The starting design was a 65-residue helical minibinder, set against endonuclease III from Planctomycetota. Every structure and effect described here was predicted, and none came from a binding measurement.

Target sequence: MNYEKLMEVFNLMHDRYGPQKWWPGDSEYEVAVGAILTQNTNWRNVESALENLKNANSLDPFTIDEMPAEQLATLIRPAGYYNVKAKRLKNFNHWLITEHDGQIEQLNNKSIDTLREELLSVNGIGRETADSIILYAVKKPTFVVDAYTCRIMLRHQFIDPYADYEQVKDFFESCLPADVELFNEYHALLVQVGKNHCKPKAKCAGCPLESLPHELDPMF

Starting binder sequence: VTEADREFLARLDEYSEDELVLLVAAMFGVDPDEARAQLDRAVGEDGLFPSFAAFYRHLYLMHLR

This is the structural model for those sequences.
């Protein structure tokens, strides 16, 4: 029952926007760094920060770990909150170096639950960022929840207004097959709907989900 | 989400912007100036949230548990 409804949502979005093929990056490490940098900013700003790191030959776990925090903050300044994000990046890199020899490919040997638990233990890495790294960098099937997911699902009456991250994540994961490509495209398509239509002031005209039951001001 | 959480979250629209800045600062462990910059970006014309309260509510629910 919920499987068919969630696949209808997916197919409507996919028919409108086509394959998204997230996440752009030249390496799994770049994708992981991008996921940390994208916190509370837009992707265009993250691209600028990543370009700065690449131009400085600094997109490397050991180089970032050794770099003074002030220098790192300067390079990632376009992403905003750069002092906090610099600390978060150094925490992530220190964990990766200490526990995994600075090799993101070693994360493939861990179960999703173990990897998630380790990532969440890194100061500055929350649930959305951890799941983004797992799904997009490590390519294991965990569903990523963000503000777009919550607003769309709430307006379309799939979730309770007080559902927390884990409740929303579990809703998707209990209803959908554990498939990396499905979870990847689902998340990316929800972002497309959120950016083009399901804004704080909704622009429902032309939205691929417009014909589905929805409520525009449910508390969110 | 507990009943106490629901009551607290329902009252967020009663908080001033300065109070919400302090709540965000406490949540992230950052200075109030950094928290306000985050809130201004989240609520601004290109932001994802209609108000500081809506942004904090979302953060609270996403970090709960």
């Amino acid at each position: 029952m919920n499987y068919e409804k969630l696949m209808e949502v997916f197919n409507l979005m996919h028919d409108r926007y086509g394959p998204q093929k997230w996440w752009p990056g030249d390496s799994e490490y770049e994708v992981a760094v991008g996921a940390i940098l994208t916190q509370n900013t837009n992707w265009r700003n993250v691209e600028s920060a990543l370009e700065n790191l690449k131009n400085a030959n600094s997109l490397d776990p050991f180089t970032i770990d050794e770099m003074p925090a002030e220098q790192l903050a300067t390079l990632i300044r376009p992403a905003g909150y750069y002092n906090v994000k610099a600390k978060r990046l150094k925490n992530f890199n220190h964990w990766l170096i200490t526990e995994h020899d600075g090799q993101i490919e070693q994360l493939n040997n861990k179960s999703i639950d173990t990897l998630r638990e380790e990532l969440l233990s890194v100061n500055g890495i929350g649930r959305e960022t951890a799941d983004s790294i797992i799904l997009y960098a490590v390519k294991k099937p965990t569903f990523v929840v963000d503000a777009y997911t919550c607003r769309i699902m709430l307006r379309h009456q799939f979730i309770d207004p007080y559902a927390d991250y884990e409740q929303v994540k579990d809703f998707f994961e209990s209803c959908l097959p554990a498939d990396v490509e499905l979870f990847n495209e689902y998340h990316a398509l929800l972002v497309q709907v959120g950016k083009n239509h399901c804004k704080p002031k909704a622009k429902c005209a032309g939205c691929p989900l417009e014909s589905l039951p929805h409520e525009l001001d449910p508390m969110f | 989400v507990t009943e106490a959480d629901r009551e607290f979250l329902a009252r967020l629209d009663e908080y001033s912007e300065d109070e919400l800045v302090l709540l965000v600062a406490a949540m992230f462990g950052v200075d109030p100036d950094e928290a306000r910059a985050q809130l201004d970006r989240a609520v601004g014309e290109d932001g994802l949230f209609p108000s500081f309260a809506a942004f904090y509510r979302h953060l609270y629910l996403m970090h709960l548990r």

The binder's fourth helix lay across the target, with its Leu61 and Met62 against the target stretch from Tyr162 to Tyr165. From the first helix, binder Arg6 and Leu9 also met target Tyr162, and Arg6 formed a salt bridge with target Asp160. Binder loop residues Leu48 and Phe49 rested on target Ala147. The backbone of the binder's tail hydrogen-bonded to target Arg127, and the third helix reached target Tyr81.

The first trial was P50G, which in silico raised affinity for the target. Binder Pro50, in the loop before the fourth helix, had rested on target Pro200. Glycine gave that up for a backbone-to-backbone hydrogen bond with target Phe220, and binder Arg57 gained a hydrogen bond to the backbone of target Met219. Unlike proline, glycine has a backbone NH and bends freely, which may have let the loop fit the target's C-terminus. This variant became the current lead.

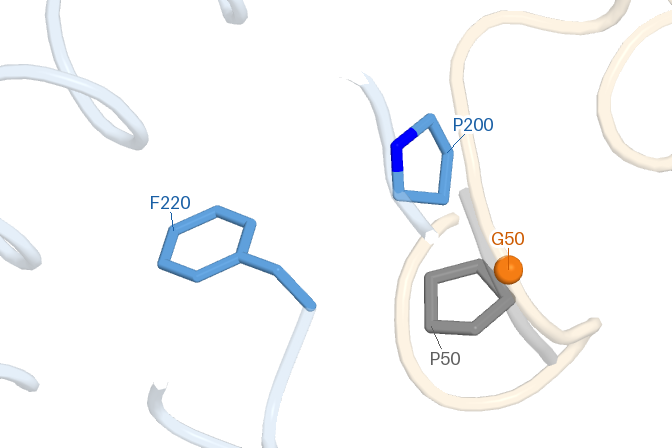
P50G near target Pro200 and Phe220, with the old side chain in gray, the new residue in orange and target residues in blue. Dashes in these pictures mark polar contacts in a single prediction; the discussion ignores those that don't recur across predictions.

D40E probably made no real difference to predicted binding. Neither aspartate nor glutamate at this third-helix position kept up a contact with the target, so lengthening the acid had little to act on. The swap was not kept.

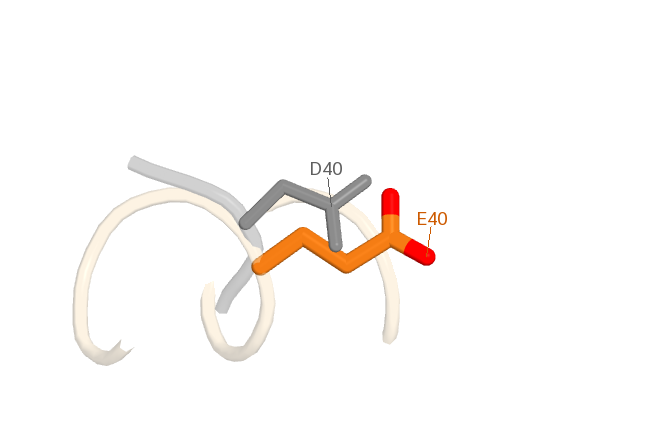
D40E, with no target residue close enough to be drawn.

Looked at A54I next. Predicted call: reduced binding. Both residues at this fourth-helix position touched target Phe220, but with isoleucine, binder Gly50 lost its hydrogen bond to that residue and binder Leu64 came off target Asp164. The bulkier side chain may have pushed the surfaces apart. Alanine stayed.

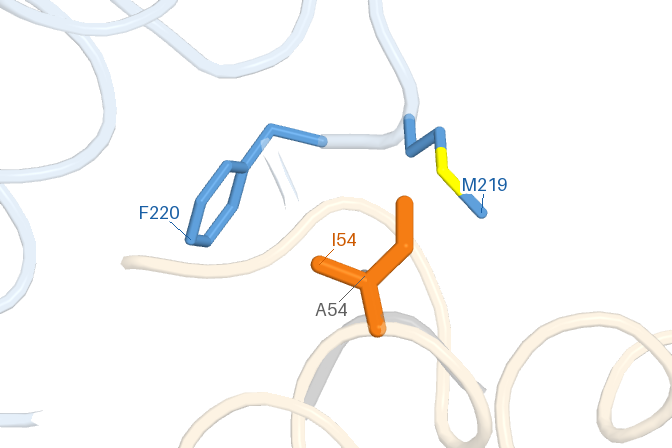
A54I beside target Met219 and Phe220.

Status of L61K with L64V: computed affinity diminished versus the current lead. Binder Leu61 had lain against target Tyr162 and Asp164, with a backbone hydrogen bond to target Tyr165. Lysine kept only the Tyr162 contact and added a hydrogen bond to the backbone of target Pro161. In the binder's tail, Val64 held the backbone bond to target Arg127 but no longer reached target Asp164. Binder Val1 gained a backbone bond to that aspartate, apparently too little to compensate. Either swap could have been responsible, and both were dropped.

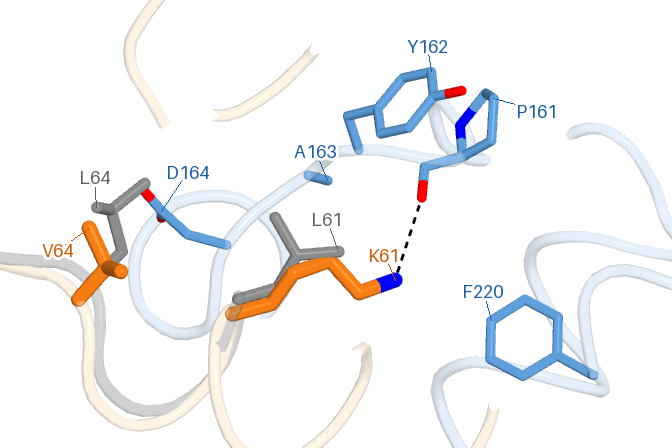
L61K and L64V with target Pro161, Tyr162, Ala163, Asp164 and Phe220.

Binding-wise, the R41A variant was predicted to be about unchanged. Binder Arg41, on the third helix, had only grazed target Tyr81, and alanine made no lasting contact. The long, charged side chain seemed to contribute little, and the current lead stood.

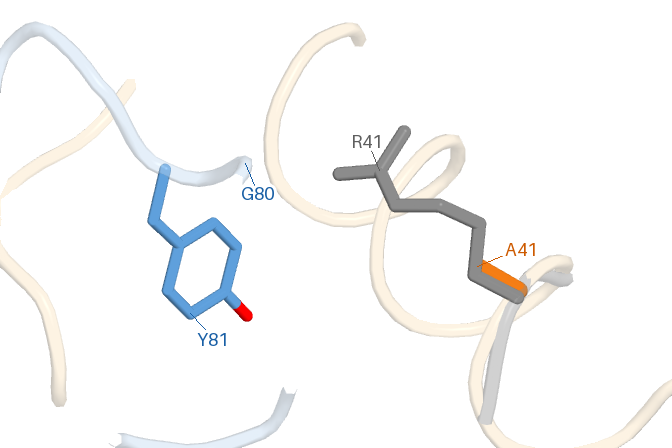
R41A near target Gly80 and Tyr81.

When F49L and L61V were introduced into the current lead, modelled binding was greatly weakened. Binder Phe49 had covered target Ala147, while binder Leu61 had held the stretch around target Tyr162. The variant could not be placed reliably on the target, so there were no new contacts to read. Both swaps kept hydrophobic character while reducing size, suggesting that shape mattered at one site or both. Neither was kept.

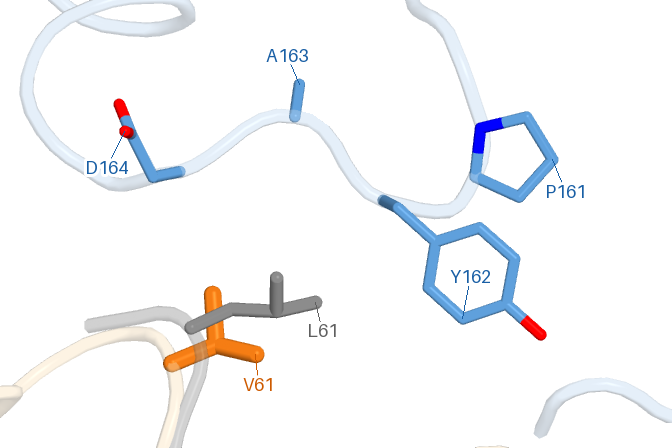
L61V with target Pro161, Tyr162, Ala163 and Asp164.

In silico, L64Y raised affinity for the target. Like the leucine before it, tyrosine in the binder's tail made a backbone hydrogen bond to target Arg127 and leaned on target Asp164, so the contacts did not explain the gain. A broad ring with a polar hydroxyl may suit this charged patch better than a purely aliphatic chain. L64Y joined P50G in the current lead.

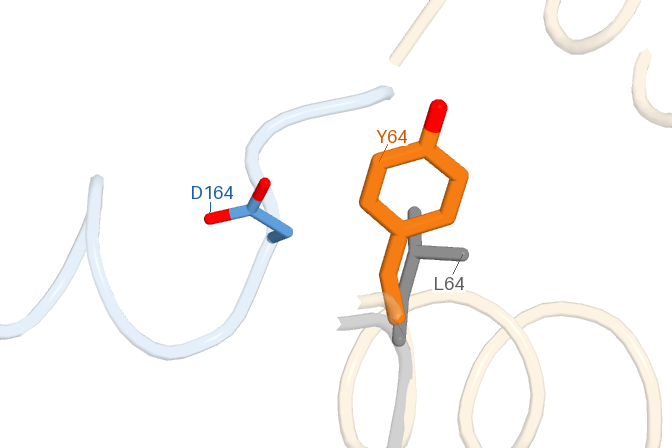
L64Y beside target Asp164.

R6K with F49Y probably impaired binding, and by a wide predicted margin. Binder Lys6 still touched target Tyr162 but lacked arginine's salt bridge to target Asp160, perhaps because lysine is shorter and has no broad guanidinium group. Binder Tyr49 stayed on target Ala147, though its added hydroxyl could have been costly to bury. The salt bridge was the visible loss, but the trial could not separate the swaps. Both were discarded.

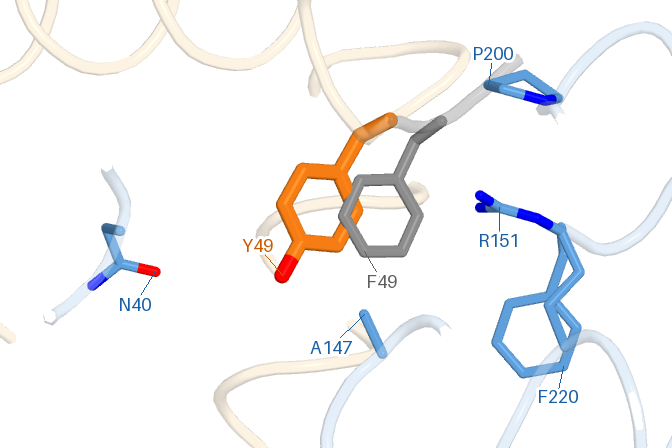
F49Y among target Asn40, Ala147, Arg151, Pro200 and Phe220.

Looked at G47I together with L61P. Predicted call: sharply reduced binding. Binder Gly47, in a loop, had only brushed target Pro200, whereas binder Leu61 had supplied both packing and a backbone hydrogen bond. No dependable pose emerged. Proline could have distorted the fourth helix, and isoleucine could have restricted a turn that glycine allowed. The current lead was retained.

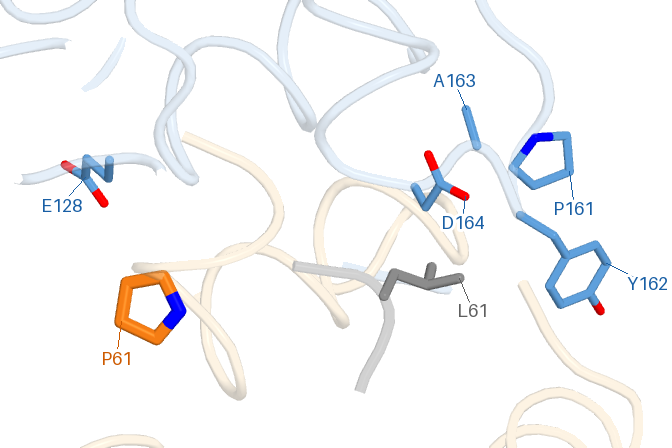
L61P, with the variant laid onto the earlier design's pose, near target Glu128 and Pro161 through Asp164.

Status of L61T: predicted affinity greatly diminished versus the current lead. This swap alone left the binder without a trustworthy placement, which isolated the importance of its Leu61. Threonine is shorter and more polar than leucine, and its branch next to the backbone is less favorable in a helix. It may have compromised both the packing against target Tyr162 and the geometry of the backbone bond to target Tyr165. Leucine stayed.

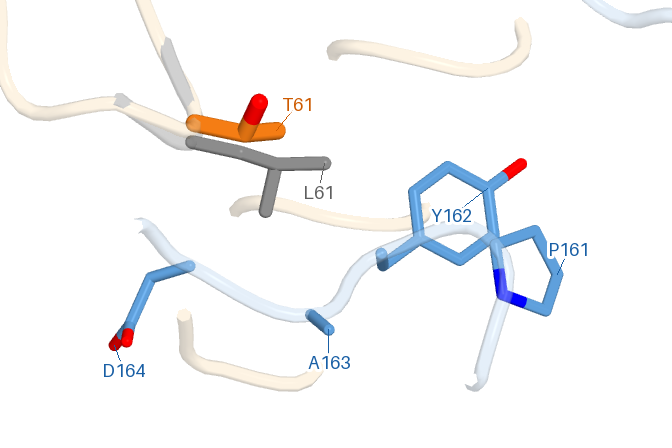
L61T with target Pro161, Tyr162, Ala163 and Asp164.

Binding-wise, the variant carrying L48P and H63G was severely impaired in the model. Binder Pro48 kept leucine's contact with target Tyr148 and its backbone bond to target Arg151. Binder position 63 remained at the fringe of target Arg127, and binder Val1 gained contact with target Tyr162. These contacts did not account for the drop. A stiffened loop or a helix end loosened by glycine might have, and neither swap was carried forward.

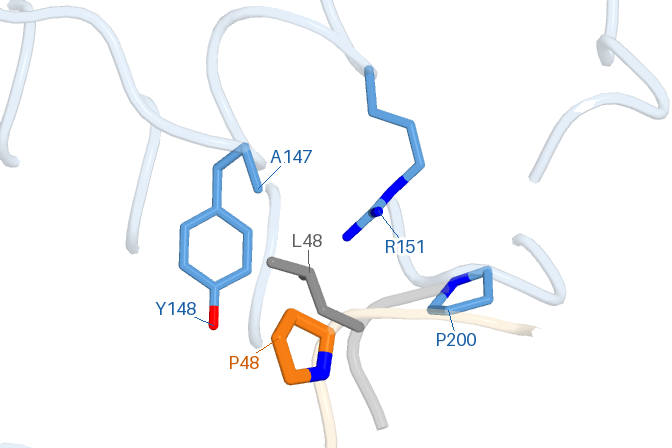
L48P among target Ala147, Tyr148, Arg151 and Pro200.

When A10L and R65T were introduced into the current lead, computed binding was much weaker. On the binder's first helix, Leu10 settled against target Tyr162, which alanine had hardly reached. At the binder's end, Thr65 traded arginine's faint touch on target Arg127 for packing against target Asp164, and binder His63 gained a backbone bond to target Arg127. The added contacts left the result unexplained, a reminder that more contact need not mean a better fit. The pair was dropped.

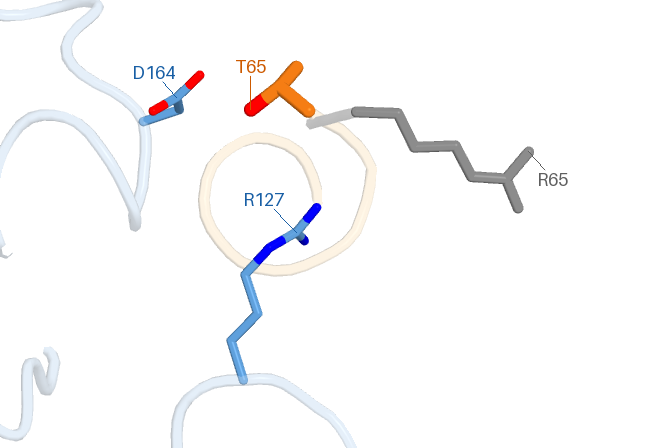
R65T near target Arg127 and Asp164.

In silico, L9M lowered affinity for the target. Methionine on the binder's first helix met target Tyr162 just as leucine had, so no lost contact explained the result. Its more flexible chain may have fitted the ring less snugly. The swap was not kept.

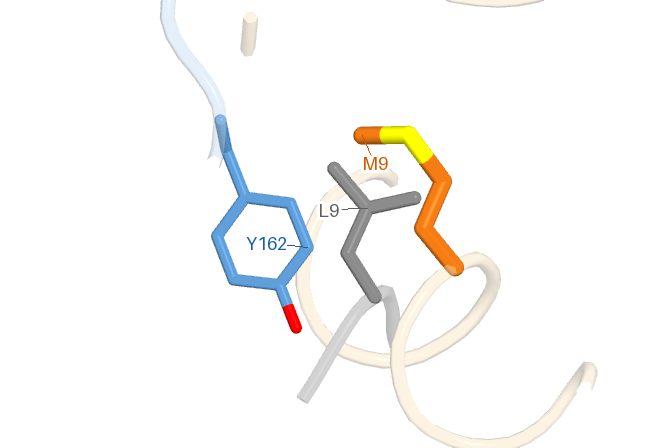
L9M beside target Tyr162.

L9I probably impaired binding, going by the prediction. Isoleucine also stayed on target Tyr162, while binder Val1 picked up target Asp164 and binder His63 picked up target Arg127. Since both methionine and isoleucine kept the contact yet fared worse, leucine's particular shape seemed to matter beyond its hydrophobicity. Binder Leu9 remained.

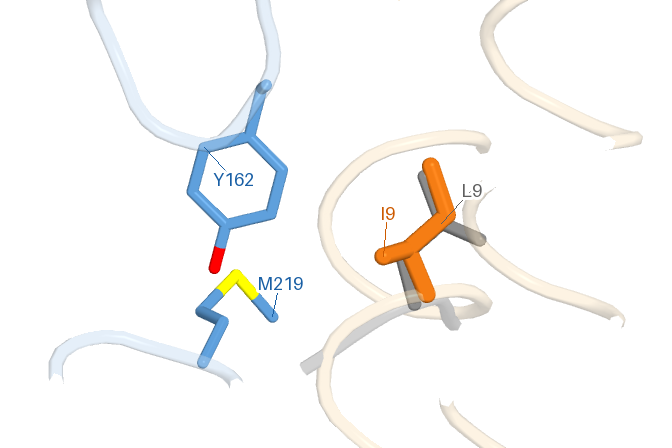
L9I near target Tyr162 and Met219.

Looked at Q38K. Predicted call: strongly reduced binding. Binder Gln38, on the third helix, had lain against target Tyr81, but lysine only skimmed it. A flat, neutral amide may sit on an aromatic ring more readily here than a flexible chain whose charged tip favors water. Glutamine was retained.

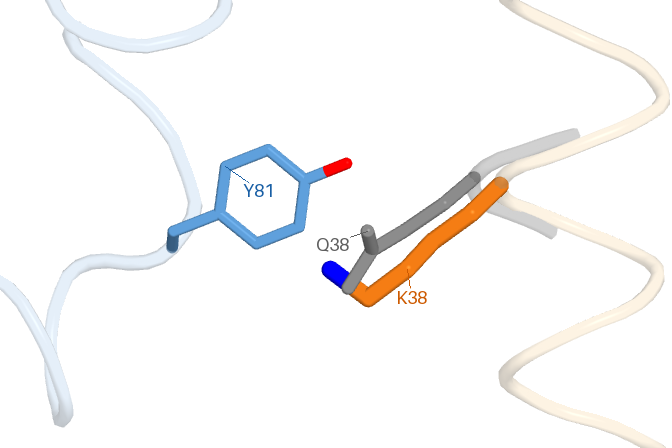
Q38K beside target Tyr81.

Status of A35W with F52W: predicted affinity improved over the current lead. Binder Ala35, on the third helix, had made no lasting contact, whereas tryptophan spread across target Gly80, Tyr81 and Tyr82. Binder Phe28 also gained packing against target Asn40 and a backbone bond to target Arg88, and binder Val30 reached target Tyr81. Position 52, on the binder's fourth helix, had no steady hold on the target with either residue. The large ring at 35 was therefore the likelier cause, although an effect of Trp52 on the binder's fold could not be excluded. Both swaps were carried forward.

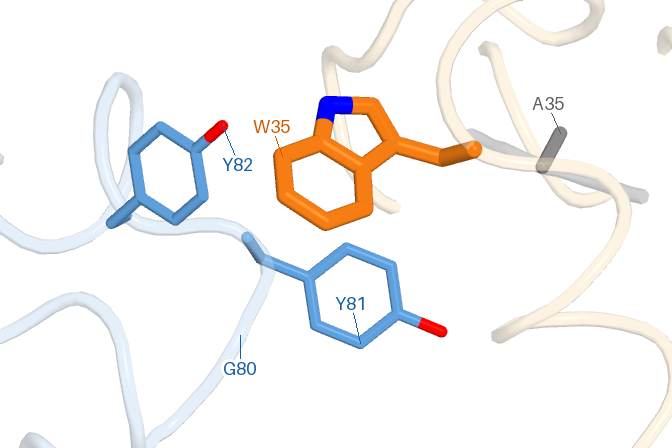
A35W, with the old binder laid onto the new pose, beside target Gly80, Tyr81 and Tyr82.

Binding-wise, the variant with Q38M and L61V was predicted to be heavily impaired. In the current lead, binder Gln38 had rested on target Gly80 and Tyr81, and binder Leu61 had kept its packing and its bond to target Tyr165. The variant's placement was too uncertain to interpret. Valine branches next to the backbone as threonine does, which made position 61 the main suspect, but Q38M was never tested alone. Neither swap was kept.

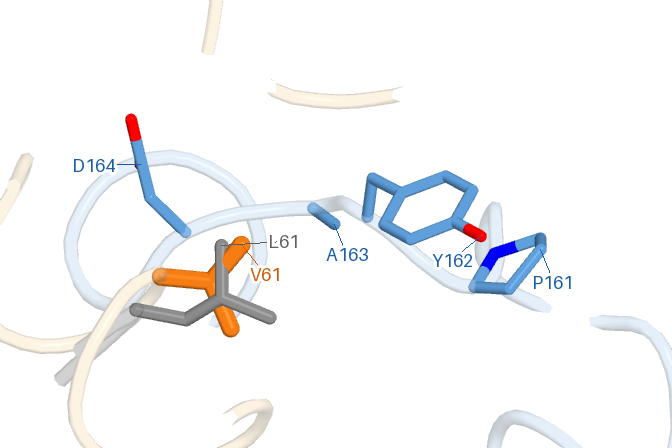
L61V near target Pro161, Tyr162, Ala163 and Asp164.

The best design overall carried A35W, P50G, F52W and L64Y. It was predicted to bind far better than the start, with a confidently modelled interface.

Final binder sequence: VTEADREFLARLDEYSEDELVLLVAAMFGVDPDEWRAQLDRAVGEDGLFGSWAAFYRHLYLMHYR

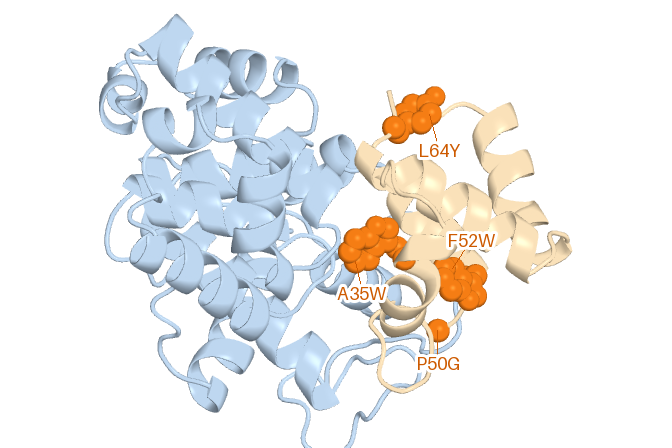
The whole final complex, with the target in pale blue, the binder in pale orange and the side chains that differ from the start as orange spheres.

Taken together, the predictions favored a binder that gripped the target stretch from Asp160 to Tyr165. Binder position 61 called for leucine, packed against target Tyr162 and Asp164 and bonded through its backbone to target Tyr165, with the unvaried binder Met62 alongside. Leucine was also preferred at binder position 9. Arginine at 6, paired with target Asp160, and the binder's Leu48 and Phe49 over target Ala147 looked worth keeping, though that evidence came from paired swaps. Around target Tyr81, the favored binder residues were glutamine at 38 and tryptophan at 35, the latter tested only alongside Trp52.

Elsewhere on the binder, the predictions favored tyrosine at 64, against target Asp164, and small residues at 50 and 54, although Gly50's hydrogen bond was no longer evident in the final complex. Positions 40 and 41 tolerated the swaps tried. The changes to avoid were threonine at 61, and probably valine, proline or lysine there too, along with lysine at 38, isoleucine's bulk at 54, and even similar hydrophobic replacements for Leu9.